The target is an Hpt domain-containing protein from Dyella sp., possibly just one domain of it, and the binder is a nanobody of 125 residues. Every structure and binding outcome described here is computed, not measured.

Target sequence: MSPTNVNPASFARSAEVRKIFIRSCEADLRAILHAWEQQDKDDLLKRLHALKGALIVFRAGDAAALCEQFEEDLRKHSLPACEGALLQLDRALRDLIDSYQ

Starting nanobody: DVQLVESGGGLVQPGGSLRLSCAASGRSLSLLNMGWFRQAPGKAREFVVAIDRFRKTYDAVSLEGRFTISRDNAKNTVYLQINSLRPEDTAVYYCASQTLSDDGSLPEEKDYAYWGQGTLVTVSS

Modelled complex:
């Protein structure tokens, strides 16, 4: 039993860990879209915060920045005004998910 | 919930063109995947064309590109342009929508949650 010292970047590249991350992103995207359909800003903010954290760990910085921007927009504006931010995140997450397939 | 109302059907001659409209109420279409289906007398309903929320289009290969979908999110309306009409295009045409969070395959009828009542197109020689 010689556990290697796995740095966070190497750990994040494991094929098994990436599958878990991608399934989590799929679930998060569906939950975010559902919260939008229900007009539930609080649930949206909670889910965006959690997703942003995971995206940073897995070095998906562009998508993490979109989560941050969407959070900021939601705090300042009504849901209809945030439609563009939702679409940008939706596209980015689907592209990320597809890149691991 | 969204209500979808098709219009623009009617009697046309072979070789003509027709534009169908699908007006939505109750919810904005801007984030929804939208499709057109048709059902000829005595046949199963079949996929014609769809457009996703990113404006990418999907069409049935067998229809040879004669059917074009477009969306006008400001008018909350989706259109079907039908060109080079043939007698076999005679059918009831349906507008349909997927939900935002439970979207699926665009050609698959079972993946659409909201449906209009249909509009009849008759192509008579």
């Amino acid at each position: 039993m010689s556990p290697t010292n796995v740095n966070p970047a190497s750990f994040a590249r494991s094929a098994e860990v990436r599958k878990i991350f991608i399934r989590s992103c799929e679930a998060d995207l569906r939950a975010i879209l559902h919260a939008w359909e229900q007009q539930d800003k609080d649930d949206l903010l909670k889910r965006l915060h959690a997703l942003k954290g995971a995206l940073i760990v897995f070095r998906a910085g562009d998508a993490a920045a979109l989560c941050e921007q969407f959070e900021e927009d939601l705090r300042k504006h009504s849901l209809p005004a945030c439609e563009g931010a939702l679409l940008q995140l939706d596209r980015a997450l689907r592209d990320l998910i597809d890149s691991y397939q | 919930d969204v209500q979808l109302v098709e219009s623009g059907g009617g009697l046309v001659q072979p070789g003509g063109s027709l534009r169908l409209s699908c007006a939505a109420s109750g919810r904005s279409l801007s984030l929804l995947n939208m499709g057109w289906f048709r059902q000829a007398p005595g046949k199963a309903r079949e996929f014609v064309v769809a457009i996703d929320r990113f404006r990418k289009t999907y069409d049935a290969v067998s229809l040879e590109g004669r059917f074009t979908i477009s969306r006008d999110n400001a008018k909350n309306t989706v259109y079907l342009q039908i060109n080079s009409l043939r007698p076999e295009d005679t059918a009831v045409y349906y507008c349909a929508s997927q939900t935002l969070s439970d979207d699926g395959s665009l050609p698959e009828e079972k993946d659409y949650a909201y449906w209009g009542q249909g509009t009849l197109v008759t192509v008579s020689s």

Residues are numbered sequentially along each chain, not by an antibody scheme. The starting design sets all three CDR loops against a helical face of the target. In CDR1, R27 forms a salt bridge with target E37, S30 hydrogen-bonds to target E83, and L31 rests against target W36, E83 and L87. In CDR2, R53 pairs with target D90, while F54 lies over target L87, D90 and R91. In CDR3, L100 and S101 meet the target's stretch from R30 to E37, and D102 and D103 pair with target R30 and R94, respectively.

Each step edits the parent, meaning the best design so far.

What happens when the starting design takes L32Y in CDR1, F54Y in CDR2, and T99S and S101G in CDR3?

Result: predicted affinity increases greatly, and this becomes the parent. L32 had no steady contact, but Y32 lies against target E37 and hydrogen-bonds to it. Y54 likewise adds a hydrogen bond to target D90. Tyrosine plausibly suits these acidic sites because it offers a hydroxyl along with a broad ring. G101 gives up serine's bonds to target R30 and E37, and position 99 still only grazes E37. The four edits share the credit.

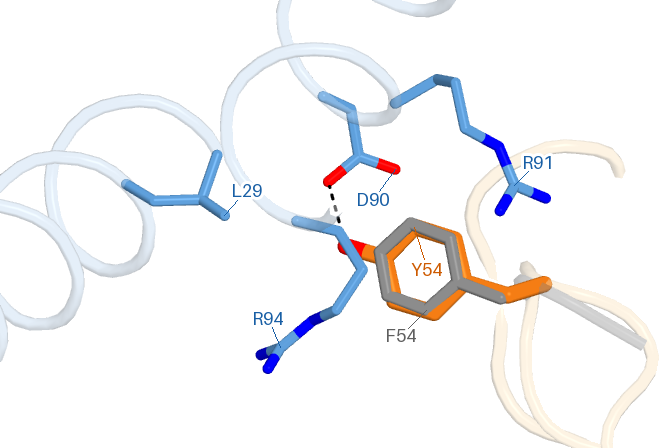
F54Y near target D90, R91 and R94, with the old binder laid onto the new pose; in close-ups the old side chain is gray, the new one orange and target residues blue. In every panel, a dashed line is a polar contact in that particular model; the text goes by what most predictions agree on, which may be fewer bonds.

How does this parent respond to R53K in CDR2 and Y114N in CDR3?

Result: computed binding goes down sharply. K53 keeps the salt bridge with target D90, but N114 loses the hydrogen bond that Y114 made to target E37. The shorter side chain at 114 is the more visible suspect, though neither edit is tested alone.

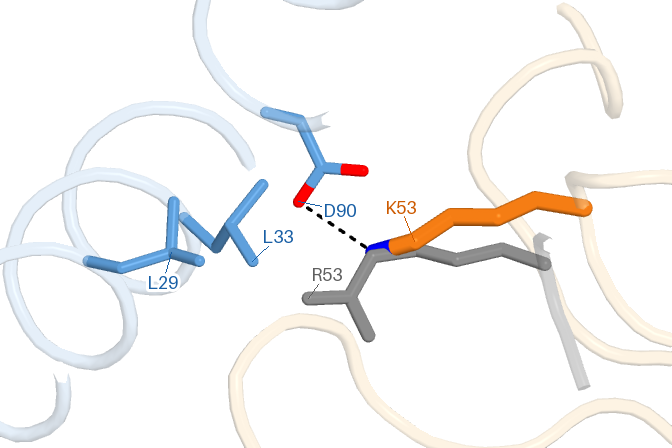
R53K with target L29, L33 and D90.

What about G101T and D102S, neighbors in CDR3?

Result: predicted affinity decreases. T101 presses against target R30 and H34, which glycine only brushed, and position 102 has no steady contact before or after. Binder Y32 loses its packing against target E37, so filling space in one place may cost the fit in another.

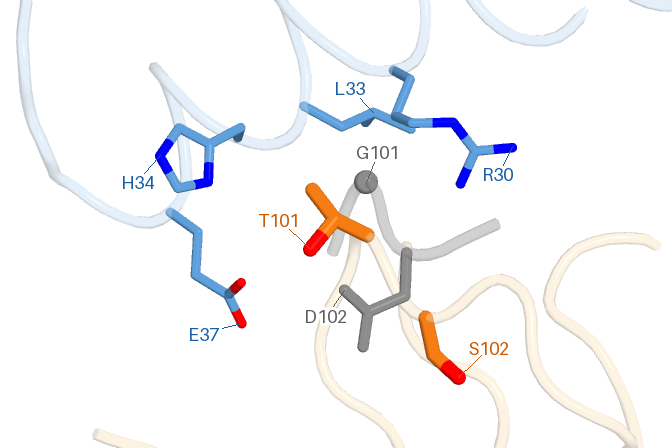
G101T and D102S with target R30, L33, H34 and E37.

Where do S28K and L31F in CDR1, with G101S and Y114F in CDR3, take the design?

Result: computed binding goes down steeply, and no pose can be modelled with confidence. In the parent, the hydroxyls of S28 and Y114 can bond to target E83 and E37, and L31 nestles among target L33, L86, L87 and D90. Removing both hydroxyls while enlarging 31 and 101 offers several possible causes.

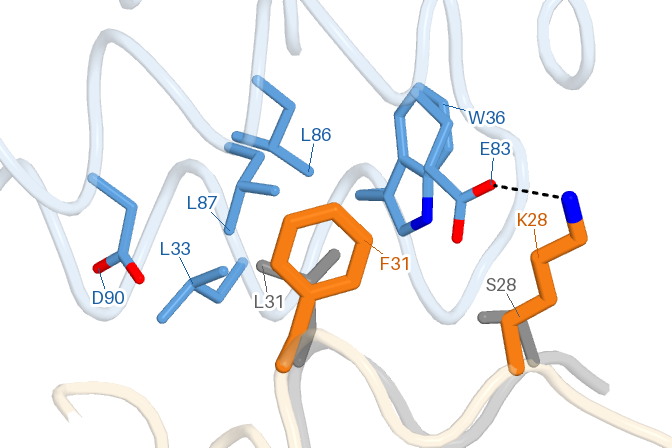
L31F and S28K with target L33, W36, E83, L86, L87 and D90.

What if Y32L and Y54F restore the original residues at those positions?

Result: a large decrease in predicted affinity, with no reliable pose. Neither replacement can make tyrosine's side-chain hydrogen bond to target E37 or D90. The parent's S99 and G101 are evidently not enough without this pair.

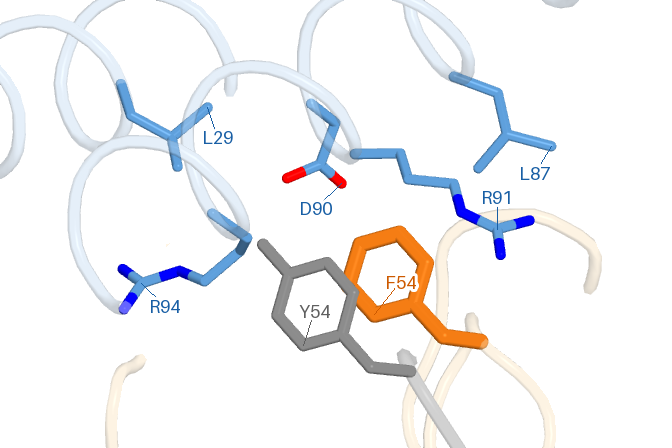
Y54F with target L29, L87, D90, R91 and R94.

How does Y54F fare alongside L31I, G101A and D103L?

Result: computed binding again goes far down, and the binder's placement is uncertain. The hydroxyl facing target D90 is gone, and leucine replaces an aspartate that lay against the positively charged target R30. Blame cannot be divided among the four edits.

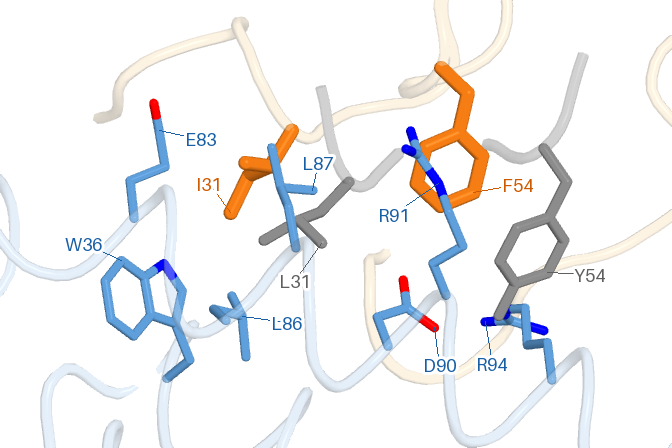
L31I and Y54F with target W36, E83, L86, L87, D90, R91 and R94.

What follows from Y54G together with D103L?

Result: predicted affinity decreases markedly. Glycine loses both the ring's packing and the hydrogen bond to target D90, leaving a faint touch on target R94. L103 hardly reaches target R30. A new hydrogen bond from binder S99 to target E37 does not make up the difference.

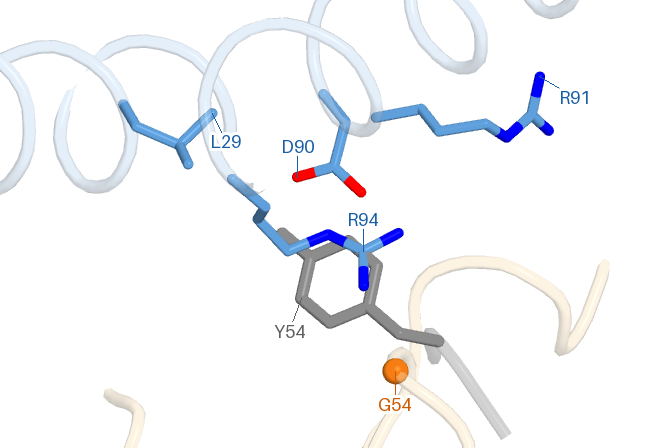
Y54G with target L29, D90, R91 and R94.

What do the larger rings of Y54W and G101Y do, combined with R27T and Y114V?

Result: computed binding goes down by a wide margin. W54 spreads across target L87, D90, R91 and R94, and Y101 covers target R30, L33 and H34. Yet the hydrogen bond from 54 to D90 disappears, as do those from 27 and 114 to target E37. Broader coverage seems a poor trade for these polar links.

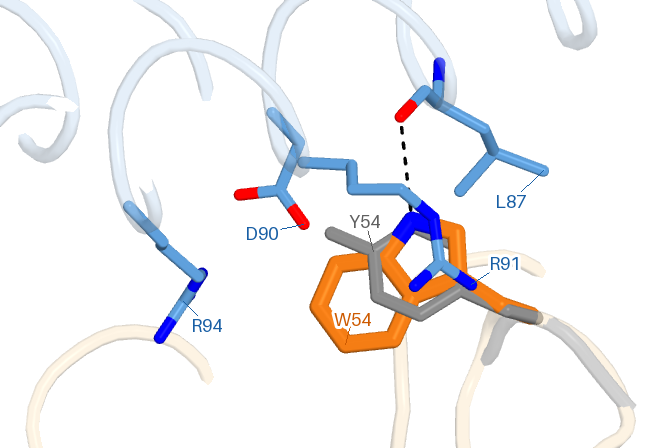
Y54W with target L87, D90, R91 and R94, the old binder laid onto the new pose.

And G101Y with only R27L for company?

Result: predicted affinity decreases sharply, without a trustworthy pose. Leucine cannot reproduce the arginine side chain's hydrogen bond to the backbone of target E37. Tyrosine at 101 may also constrain a loop that glycine lets bend freely.

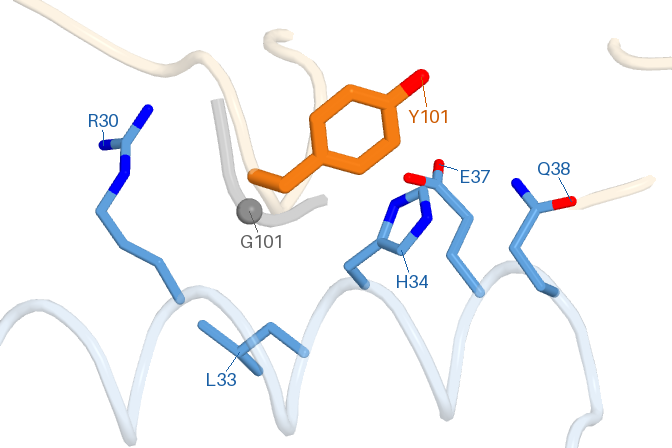
G101Y with target R30, L33, H34, E37 and Q38.

How do two aliphatic replacements, Y32I and D103L, perform?

Result: computed binding goes down heavily, and the pose is unresolved. Isoleucine has no donor for target E37, and leucine has no charge to complement target R30. Both edits put purely nonpolar side chains where the parent meets charged ones.

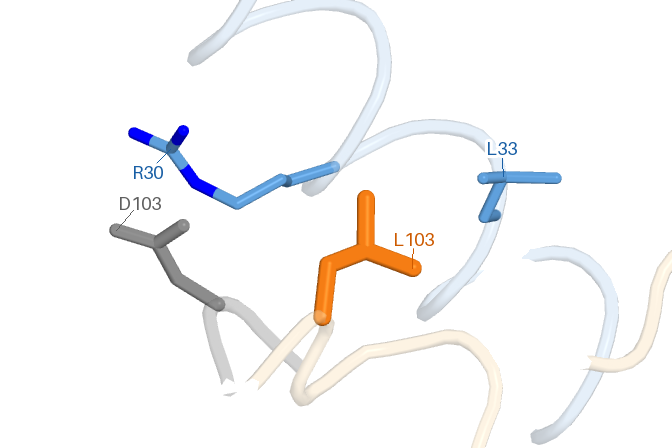
D103L with target R30 and L33, the variant laid onto the earlier design's pose.

What if the tyrosines give way to polar residues, with Y32R and Y54Q?

Result: predicted affinity decreases, though less than in most steps so far. R32 forms a salt bridge with target E37, which may soften the loss. Q54 lies against target R94 but makes no bond to D90, and binder L100 loses its backbone hydrogen bond to E37. Polarity alone does not seem to replace the pair.

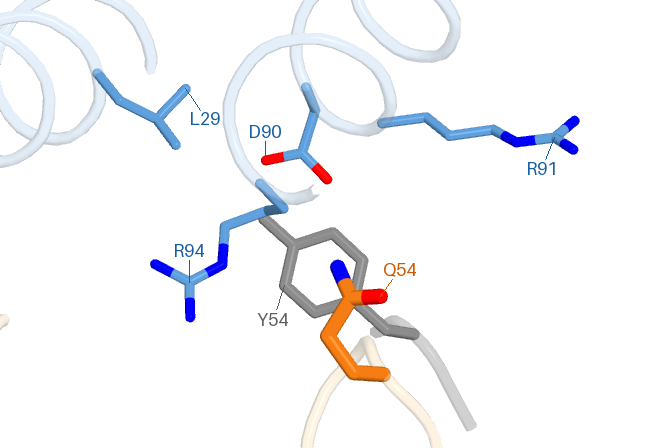
Y54Q with target L29, D90, R91 and R94.

What comes of S28L and Y32L in CDR1 plus L100Q and D103E in CDR3?

Result: a steep decrease in predicted affinity, with no dependable model of the complex. The leucines remove side-chain donors for target E83 and E37, and glutamine puts a polar group where L100 met the hydrophobic target L33. D103E keeps its charge, but its own effect is hidden among the others.

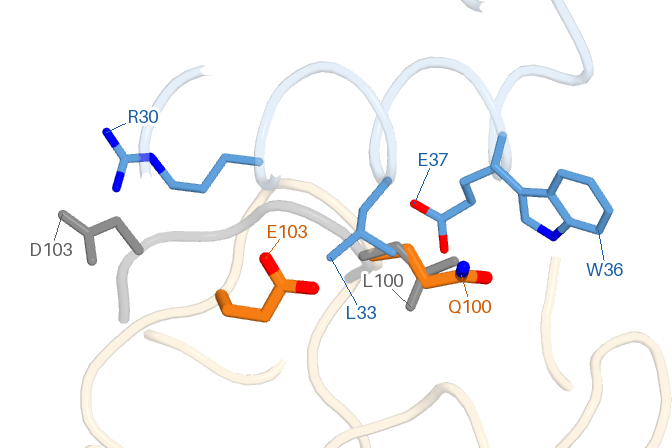
L100Q and D103E with target R30, L33, W36 and E37, the variant laid onto the earlier design's pose.

How does CDR1 respond to S30D and Y32G?

Result: computed binding goes down substantially. D30 gains salt bridges with target R91 and R94, but it sits near the like-charged target D90 and gives up serine's contact with target L87. G32 loses hold of target E37. New salt bridges, then, do not guarantee a net gain.

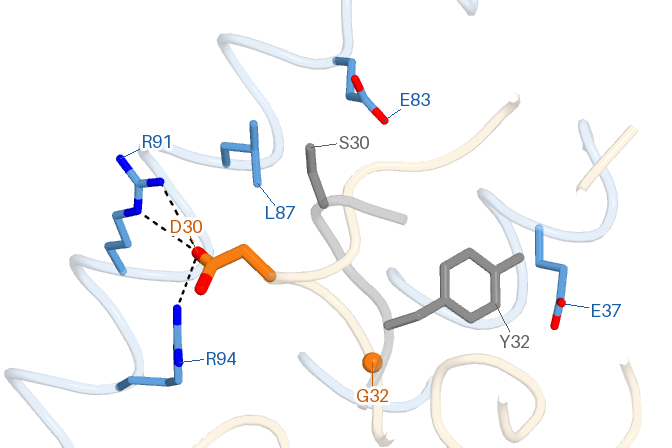
S30D and Y32G with target E37, E83, L87, R91 and R94.

What do the small chemical changes Y54F and S99T amount to?

Result: predicted affinity decreases greatly. F54 still lies against target D90 and R94 and adds R91, but the hydrogen bond to D90 is gone. Position 99 only skims target E37 with either residue. This points toward the tyrosine hydroxyl, although the added methyl at 99 could contribute.

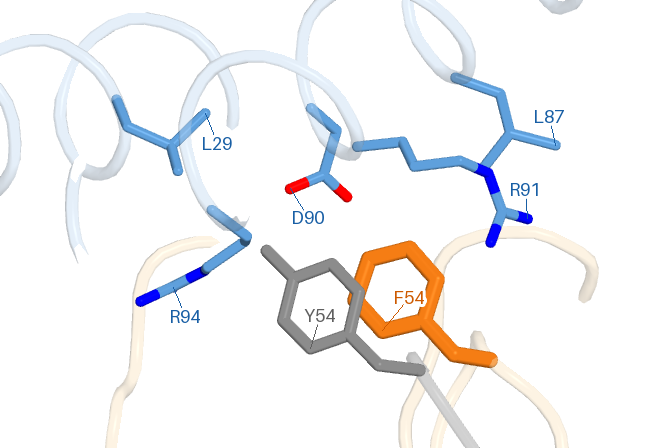
Y54F with target L29, L87, D90, R91 and R94.

What is the effect of S28H with G101D?

Result: computed binding goes far down, and no convincing pose emerges. Histidine is much bulkier than the serine that bonded to target E83. Aspartate at 101 could be drawn to target R30, but it also brings negative charge toward target E37 and removes glycine's flexibility.

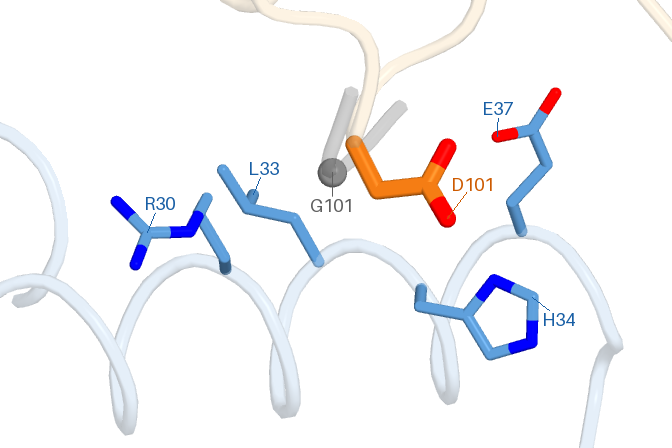
G101D with target R30, L33, H34 and E37.

How do S30A in CDR1 and D102S in CDR3 fare?

Result: predicted affinity increases, and both edits pass into the new parent. A30 keeps the contact with target L87, and a methyl group may suit that leucine better than a hydroxyl does. S102 just brushes target R30. These small differences do not clearly explain the gain, but they hint that D102S was not the trouble when paired with G101T.

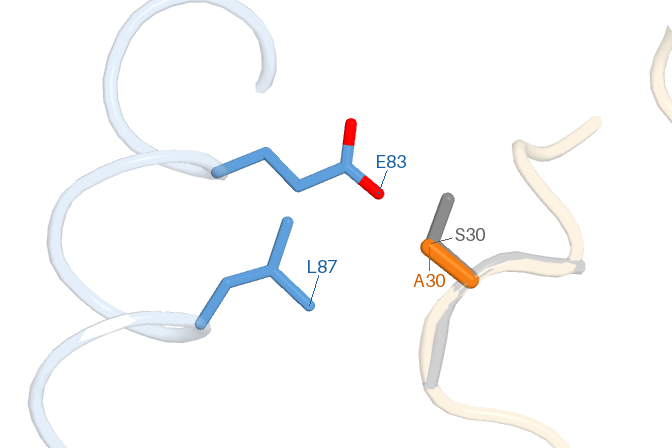
S30A with target E83 and L87.

What happens when this parent takes L31I in CDR1 and Q98R in CDR3?

Result: computed binding goes up, and both edits are carried forward. I31 keeps leucine's contacts with target L33, L86 and L87 and adds D90, while binder Y54 gains contact with target R91. Isoleucine may fit this hydrophobic patch better, although it also appeared in an earlier variant that lost ground. Position 98 has no steady contact either way, so any effect there is probably indirect.

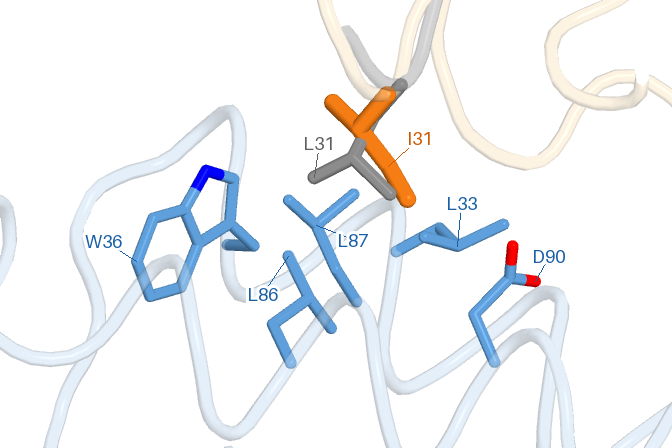
L31I with target L33, W36, L86, L87 and D90.

Where do Y54F, R98Q, G101S and E108K lead from here?

Result: predicted affinity decreases sharply, and the parent stays. F54 again lacks the hydrogen bond to target D90 and shifts from R94 toward L87. Binder I31 trades target L33 and D90 for W36 and E83, suggesting that the interface has slipped. S101 makes only glancing contacts, and positions 98 and 108 make no steady ones.

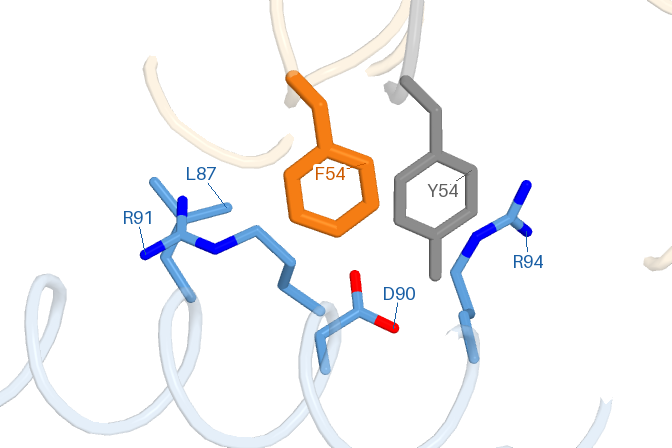
Y54F with target L87, D90, R91 and R94.

What about R27E and Y32Q in CDR1, with S99N and D103W in CDR3?

Result: computed binding goes down a long way, leaving the pose in doubt. R27E places a negative charge beside target E37, and Q32 lacks tyrosine's ring and reach. N99 adds size near that same glutamate, while W103 replaces a small acid beside target R30. Any of these could contribute.

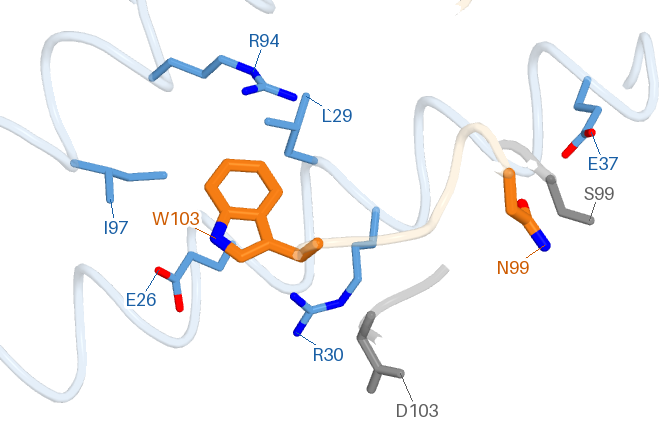
D103W and S99N with target E26, L29, R30, E37, R94 and I97.

The best design overall is the parent produced by L31I and Q98R. It differs from the start by S30A, L31I, L32Y, F54Y, Q98R, T99S, S101G and D102S. Its predicted affinity is far higher than the starting design's, and its interface is modelled with confidence.

Final sequence: DVQLVESGGGLVQPGGSLRLSCAASGRSLAIYNMGWFRQAPGKAREFVVAIDRYRKTYDAVSLEGRFTISRDNAKNTVYLQINSLRPEDTAVYYCASRSLGSDGSLPEEKDYAYWGQGTLVTVSS

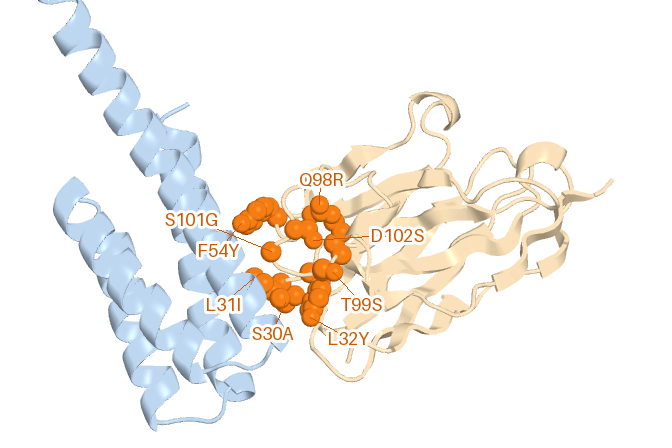
The final complex, with the target pale blue, the binder pale orange and side chains that differ from the start as orange spheres.

The predictions favor a binder that holds two acidic residues of the target and covers the leucines between them. Target E37 is met by binder R27, Y32, Y114 and the backbone of L100. Target D90 takes a salt bridge from R53 and a hydrogen bond from Y54, whose ring also lies along target R91 and R94. Tyrosine is the favored residue at 32 and 54, where every variant with a replacement loses ground, though always alongside other edits.

The target's L33, L86 and L87 are best served in these models by compact nonpolar side chains: A30, I31 and L100 on the binder. At the edges, the predictions favor serine at 28 for target E83, aspartate at 103 beside target R30, and glycine at 101. They argue against losing the donors to E37 and D90, adding acids near those residues, giving 101 a side chain, or trading a well-placed hydrogen bond for extra bulk.